Designing a nanobody against an acyl carrier protein

The surface our nanobody covers is a mostly helical patch, where methionines and a phenylalanine lie among a serine and several charged side chains. It belongs to an acyl carrier protein from Amycolatopsis. Every structure and binding outcome here comes from computer prediction, not measurement.

Here is the target: MSLTVEKIHADVAELLGCDVAELKPETDLTDLGLDSMRIMGLVEQWRADGADTLEFADLAEQPNLGHWTKILTGNAA

And here is the starting nanobody: QVQLQESGGGLVQAGGSLRLSCAVSGSSFFILDMDWYRQAPGKQRELVASLDFFGGTKYADSVKGRFTITRDNAKNTVYLQMNSLKPEDTAVYYCHAFGLPRRDYRNIADYWGQGTQVTVSS

Folding the sequences together gives this model.
Amino acid sequence: MSLTVEKIHADVAELLGCDVAELKPETDLTDLGLDSMRIMGLVEQWRADGADTLEFADLAEQPNLGHWTKILTGNAA
Amino acid sequence: QVQLQESGGGLVQAGGSLRLSCAVSGSSFFILDMDWYRQAPGKQRELVASLDFFGGTKYADSVKGRFTITRDNAKNTVYLQMNSLKPEDTAVYYCHAFGLPRRDYRNIADYWGQGTQVTVSS
Repeated sequence: MSLTVEKIHADVAELLGCDVAELKPETDLTDLGLDSMRIMGLVEQWRADGADTLEFADLAEQPNLGHWTKILTGNAA
Repeated sequence: QVQLQESGGGLVQAGGSLRLSCAVSGSSFFILDMDWYRQAPGKQRELVASLDFFGGTKYADSVKGRFTITRDNAKNTVYLQMNSLKPEDTAVYYCHAFGLPRRDYRNIADYWGQGTQVTVSS
């Protein structure tokens, strides 16, 4: 698997145009400009990176890195 | 199959208000964005307002401060409240949705209503 906590944080920071240091596990990413189309972009990207079963709802249900890293890697952010 | 049905159009005096509704039926998919477009005779269709999955909104500059898009998730319906109407708002208004079939999260699908006429007299 090529998805790591570090890659997930970097991908999100790049997508939202912010410093990775600004991303706390509990930060609501919609406050930083996350929207539905950006989530679909991440789903497509992370499926290609090995998260084959990832769905839009998995990310949209709790739009924060604490949740996302746990479901994608099994590790808390 | 997803169906969009607009209602609430009609004839109104300048300065008046209308509220358009777009009911979504037959859906078994995630709705990502719901939008209103309009097209006046001889002009290109333009985005009027959009509402994303998380409640974020965008408006065309020509309608900011006068139009408000909202939704009622219990009724699976989106609304466009149009205040301070002007003759240049005269157009056919179309409801539009982007969504994902639940079985195929790779393909975004878009759906259009048939349109509702709004006519603003001076």

Residues are numbered sequentially along each chain, not by an antibody scheme. Each trial alters the working design, the best so far, in its binding loops, CDR1 to CDR3. Substitutions carry forward only when I say so.

Trial 1. We begin in CDR3 with Y105Q and R106Y. The tyrosine rests against target E55, and the arginine sits near another positive charge, target R47. Introduced into this binder, the pair is predicted to be neutral for binding. Q105 only grazes target R47, Y106 lies against it, and binder L32 picks up target M40. Removing the like charge brings no evident net benefit.

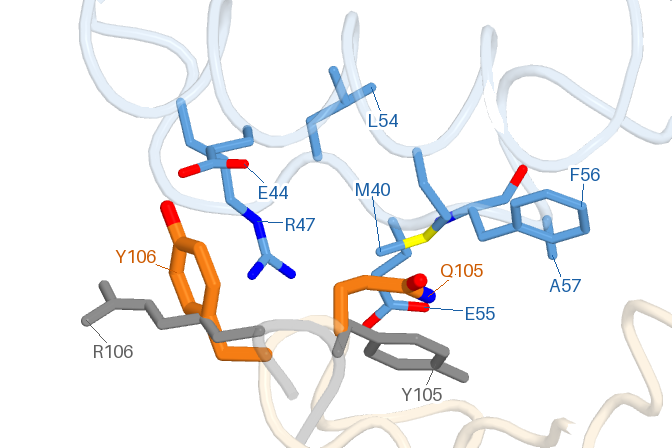
Y105Q and R106Y near target R47 and E55, with old side chains gray, new ones orange and target residues blue. Dashes in these pictures mark polar contacts in a single prediction; the text goes by what most predictions agree on, which may be fewer bonds.

Trial 2. F53I changes a CDR2 ring lying on target F56 and A60, while I108A shortens a CDR3 contact with target M37. Against the working design, the variant is at a predicted disadvantage. Its placement is uncertain; both substitutions remove hydrophobic surface, so either could be responsible.

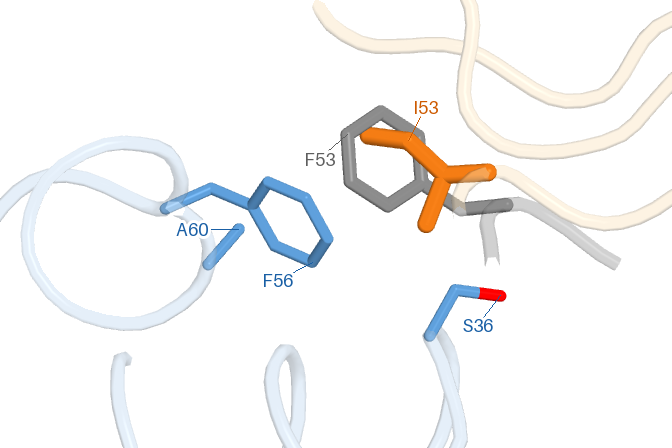
F53I beside target S36, F56 and A60.

Trial 3. Y105N replaces just the tyrosine on target E55. After this substitution, the binder is expected to bind about as before. The asparagine merely brushes target R47, which suggests that the ring contributes little.

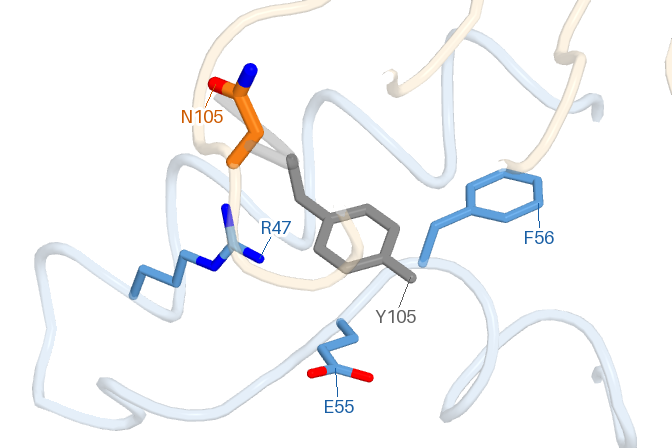
Y105N near target R47, E55 and F56.

Trial 4. F54I replaces the CDR2 ring nestled among target T30, D35, I39 and A60. In this binder, it is a predicted setback. No reliable pose emerges, but a shorter, branched side chain may be unable to span that site.

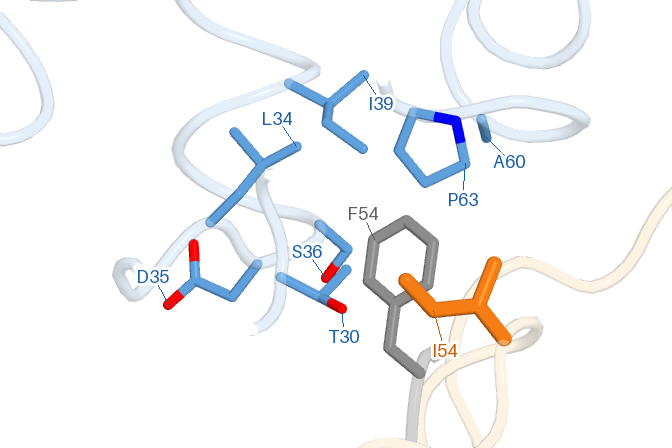
F54I among target T30, D35, I39 and A60.

Trial 5. L100Y puts a ring where a CDR3 leucine meets target M40 and F56. The computed comparison favors the working design. The new contacts are unresolved; perhaps tyrosine is the wrong shape for a space that leucine fits.

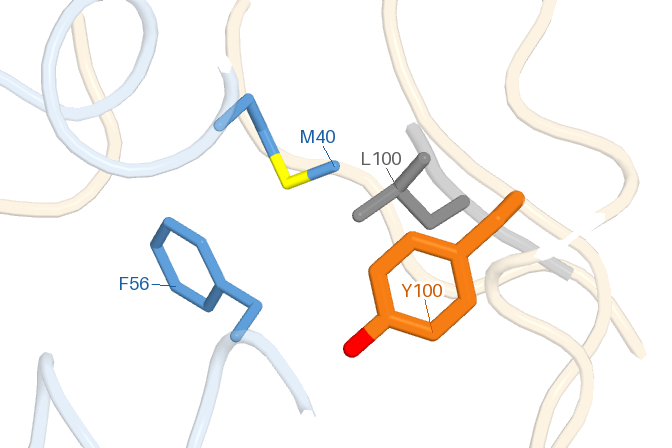
L100Y beside target M40 and F56.

Trial 6. L32V trims a CDR1 leucine on target F56, and Y105F takes the hydroxyl off the ring on target E55. Afterward, predicted binding is much the same. The model cannot place this variant reliably, so I can't say whether those contacts survive.

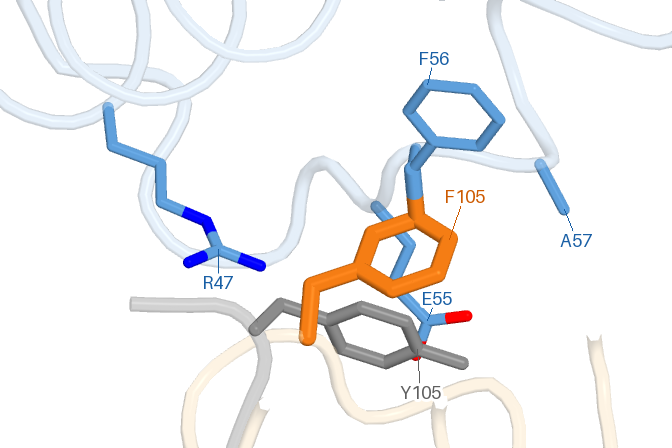
Y105F near target R47, E55 and F56.

Trial 7. F30Y and L32M alter two CDR1 residues that both lean on target F56. Together they make a neutral change in modelled binding. Both keep a largely hydrophobic side chain, which might explain the tolerance, although the pose is doubtful.

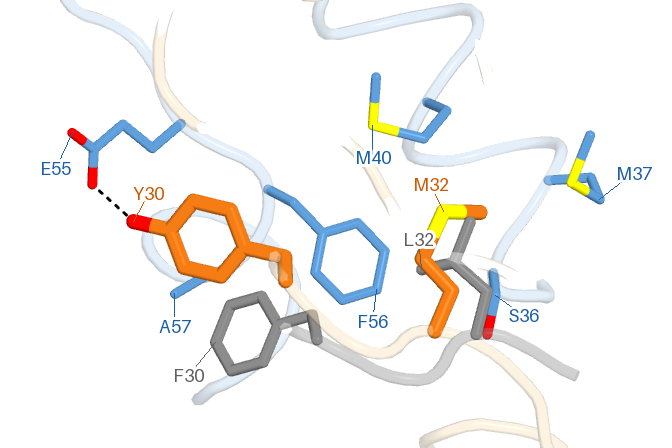
F30Y and L32M near target S36, M40 and F56.

Trial 8. F54L puts leucine in place of the ring contacting target T30, D35, I39 and A60. The predicted advantage goes to the working design. We have no trustworthy new contacts, but with isoleucine also falling short, hydrophobicity alone seems insufficient here.

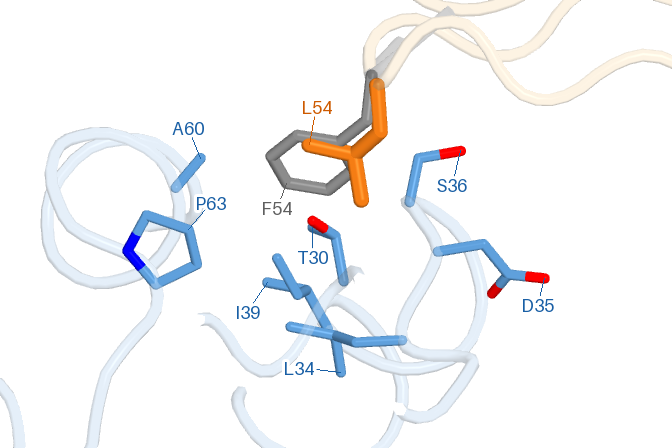
F54L, laid onto the earlier design's pose, among target T30, D35, I39 and A60.

Trial 9. F30I exchanges the CDR1 ring on target F56 for a branched aliphatic side chain. After this substitution, the binder is predicted to bind tighter, and I30 enters the working design. It still rests on target F56. With the partner unchanged, the contacts don't explain the gain, though a smaller side chain may fit more comfortably.

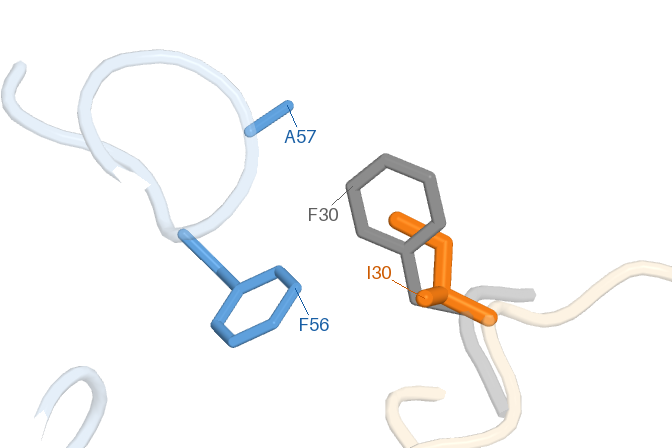
F30I beside target F56 and A57.

Trial 10. L100I and P101G change neighbors in CDR3. The leucine touches target M40 and F56, while the proline has no lasting target contact. Introduced together, they are a large predicted setback, and the pose is unclear. Moving the branch could spoil packing, or glycine could loosen the loop; we cannot separate the two.

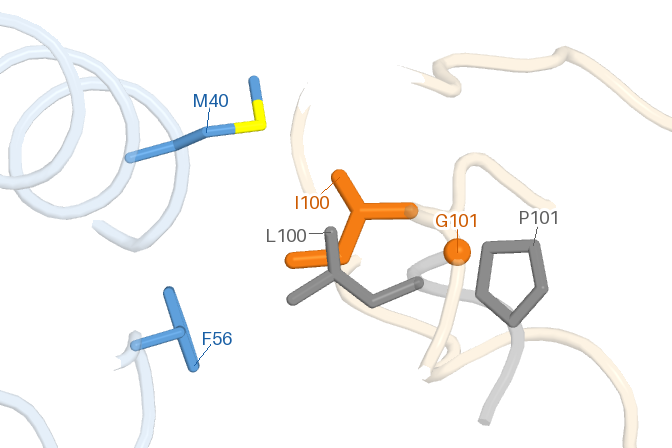
L100I and P101G near target M40 and F56.

Trial 11. L32F enlarges the CDR1 leucine, which now lies against target S36 and F56. In computed binding, the working design comes out ahead. The ring's position is uncertain, but since variants with valine and methionine are tolerated, rigid bulk is a plausible problem.

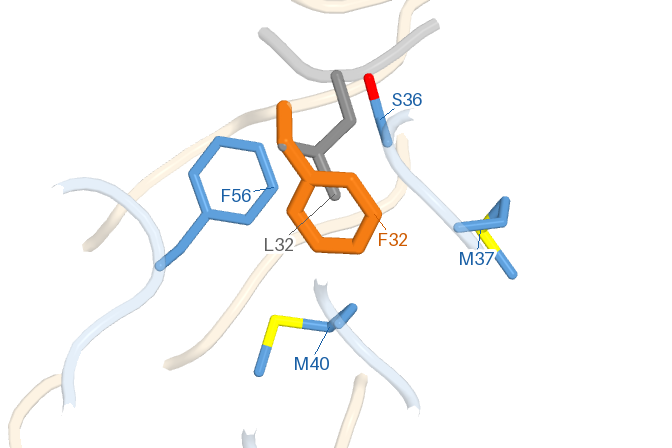
L32F near target S36, M37, M40 and F56.

Trial 12. I30L swaps the isoleucine on target F56 for its isomer. The binder is then expected to hold about as well as before, and I30 stays. Leucine meets the same target ring, so the exact branching seems unimportant here.

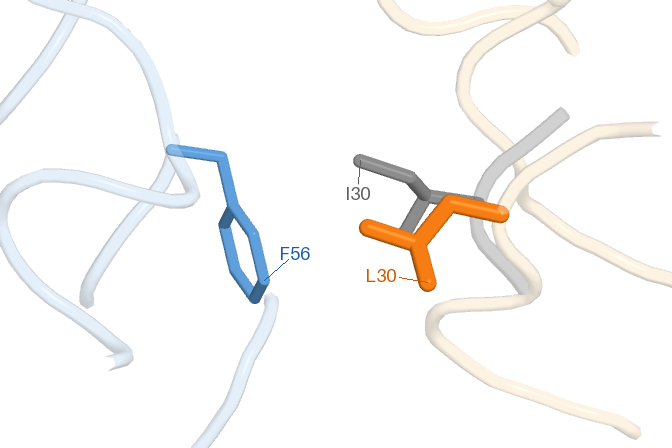
I30L beside target F56.

Trial 13. I108Y replaces the CDR3 isoleucine, now touching both target M37 and M40. For this binder, that is a step backward in predicted binding. Without a dependable pose, I can only suggest that a large ring with a polar tip fits poorly against these methionines.

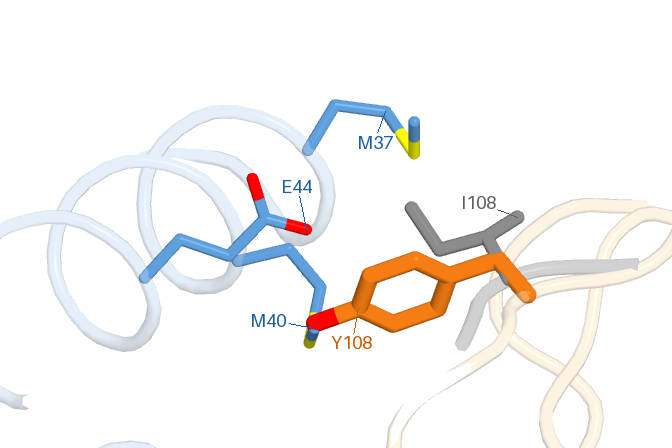
I108Y, laid onto the earlier design's pose, near target M37, M40 and E44.

Trial 14. F54A leaves only a methyl group where the ring meets target T30, D35, I39 and A60. The prediction favors the working design by a wide margin. The variant has no settled pose, but the larger loss than with leucine or isoleucine fits a site that needs filling.

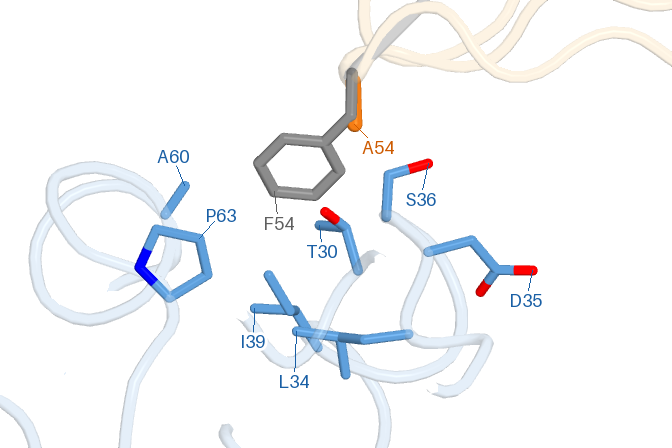
F54A, laid onto the earlier design's pose, among target T30, D35, I39 and A60.

Trial 15. F98R puts a charged side chain in place of a CDR3 ring on target M37. With it, the binder is expected to bind more tightly, and R98 carries forward. Arginine keeps that contact, presumably through its hydrocarbon stem. Meanwhile, target S36 loses its hydrogen bond to binder D33 and gains one to the backbone of binder L32, so the benefit may be indirect.

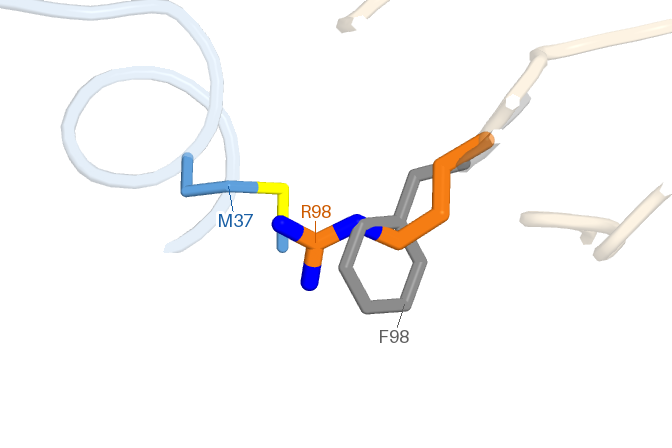
F98R beside target M37.

Trial 16. F54W enlarges the ring among target T30, D35, I39, A60 and now P63, while I108V trims the side chain on target M37 and M40. This combination is a major setback for modelled binding. Its contacts cannot be assigned reliably. Tryptophan may overfill its site, valine may fall short of the methionines, or both.

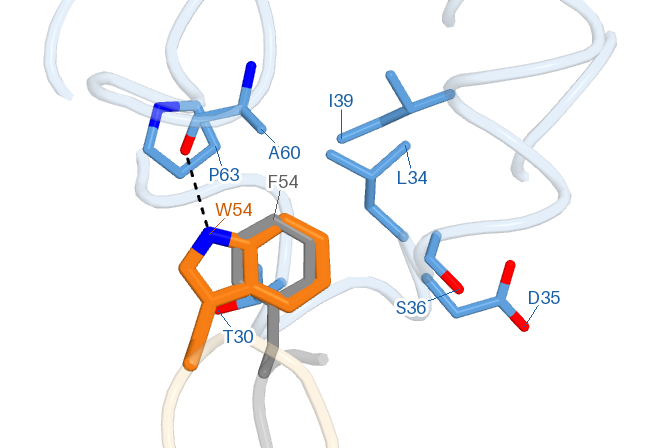
F54W among target T30, D35, I39, A60 and P63.

Trial 17. D33I and D110N remove two negative charges. In CDR1, D33 now only skims target M37; in CDR3, D110 has no consistent target partner. Against the working design, the variant has a large predicted advantage, and both substitutions are kept. I33 settles onto target M37, binder R98 leaves it, and N110 still has no steady contact. Pairing a hydrophobic side chain with methionine is an appealing explanation, but neither substitution is tested alone.

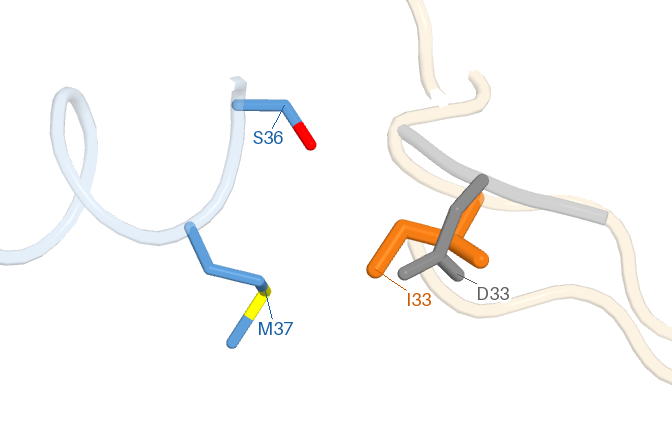
D33I beside target S36 and M37.

Trial 18. D52G removes a CDR2 aspartate that sits against a like charge, target D35. It also touches target S36 and hydrogen-bonds to that serine's side chain and backbone. After the substitution, the binder is predicted to bind far more loosely. Glycine holds no steady contact, although binder L32 gains target M37 and binder F53 gains target S36. The lost hydrogen bonds probably outweigh any relief from repulsion.

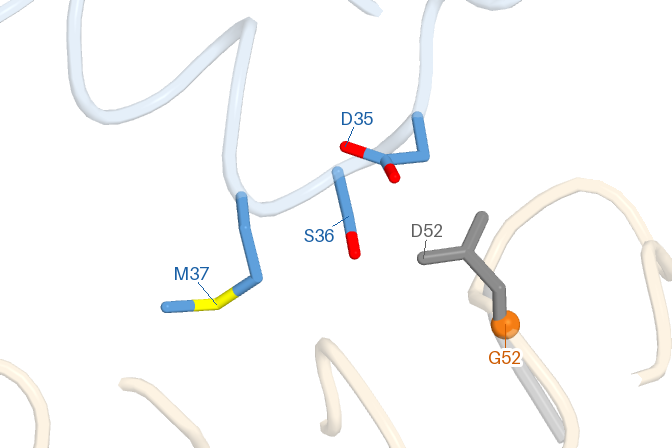
D52G near target D35, S36 and M37.

Trial 19. L100N and D104N bring two amides into CDR3. The leucine lies on target M40 and F56, and the aspartate just reaches target R47 and E55. Introduced here, they are a severe predicted setback. The binder shifts: N100 keeps target M40 but loses F56, N104 has no stable partner, and binder I108 comes off target M40. Lost hydrophobic packing is a plausible cause, though D104N may share the blame.

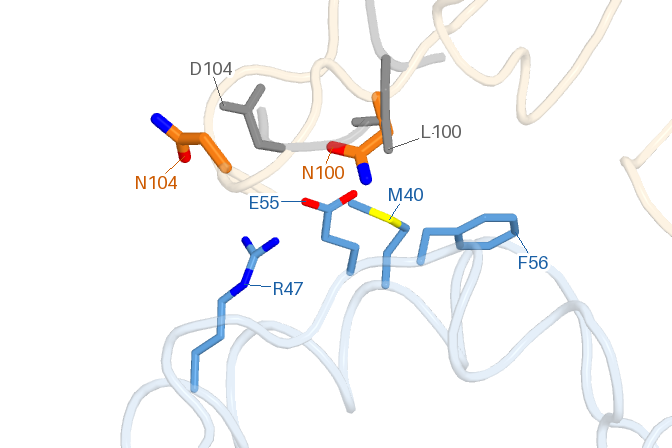
L100N and D104N near target M40, R47, E55 and F56.

The best design overall comes from trial 17. It carries F30I, D33I, F98R and D110N, has a confidently modelled interface, and is predicted to bind far better than the start.

Here is its sequence: QVQLQESGGGLVQAGGSLRLSCAVSGSSFIILIMDWYRQAPGKQRELVASLDFFGGTKYADSVKGRFTITRDNAKNTVYLQMNSLKPEDTAVYYCHARGLPRRDYRNIANYWGQGTQVTVSS

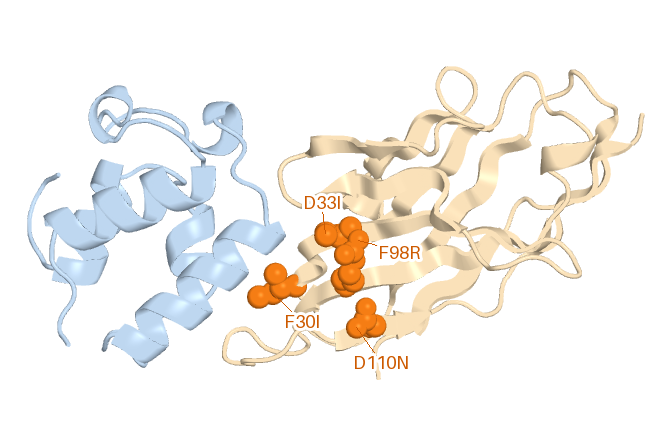
The final complex, with the target pale blue, the binder pale orange and side chains that differ from the start as orange spheres.

So what does this target want? The predictions favor close-fitting hydrophobic cover for its M37, M40 and F56. On the binder, that means isoleucine or leucine at 30, a medium-sized nonaromatic side chain at 32, leucine at 100 and isoleucine at 108. They also favor R98, and I33 together with N110.

In the binder's CDR2, they favor phenylalanine at 54, probably also at 53, and an aspartate at 52 that hydrogen-bonds to target S36 despite the neighboring negative charge. Binder R103 forms modelled salt bridges with target E55 and D58, though no trial tests it, while position 105 tolerates several side chains.

The predictions argue against shrinking binder F54, stripping the side chain from binder D52, or placing aromatic rings at 32, 100 or 108. On this surface, shape appears to matter as much as hydrophobicity.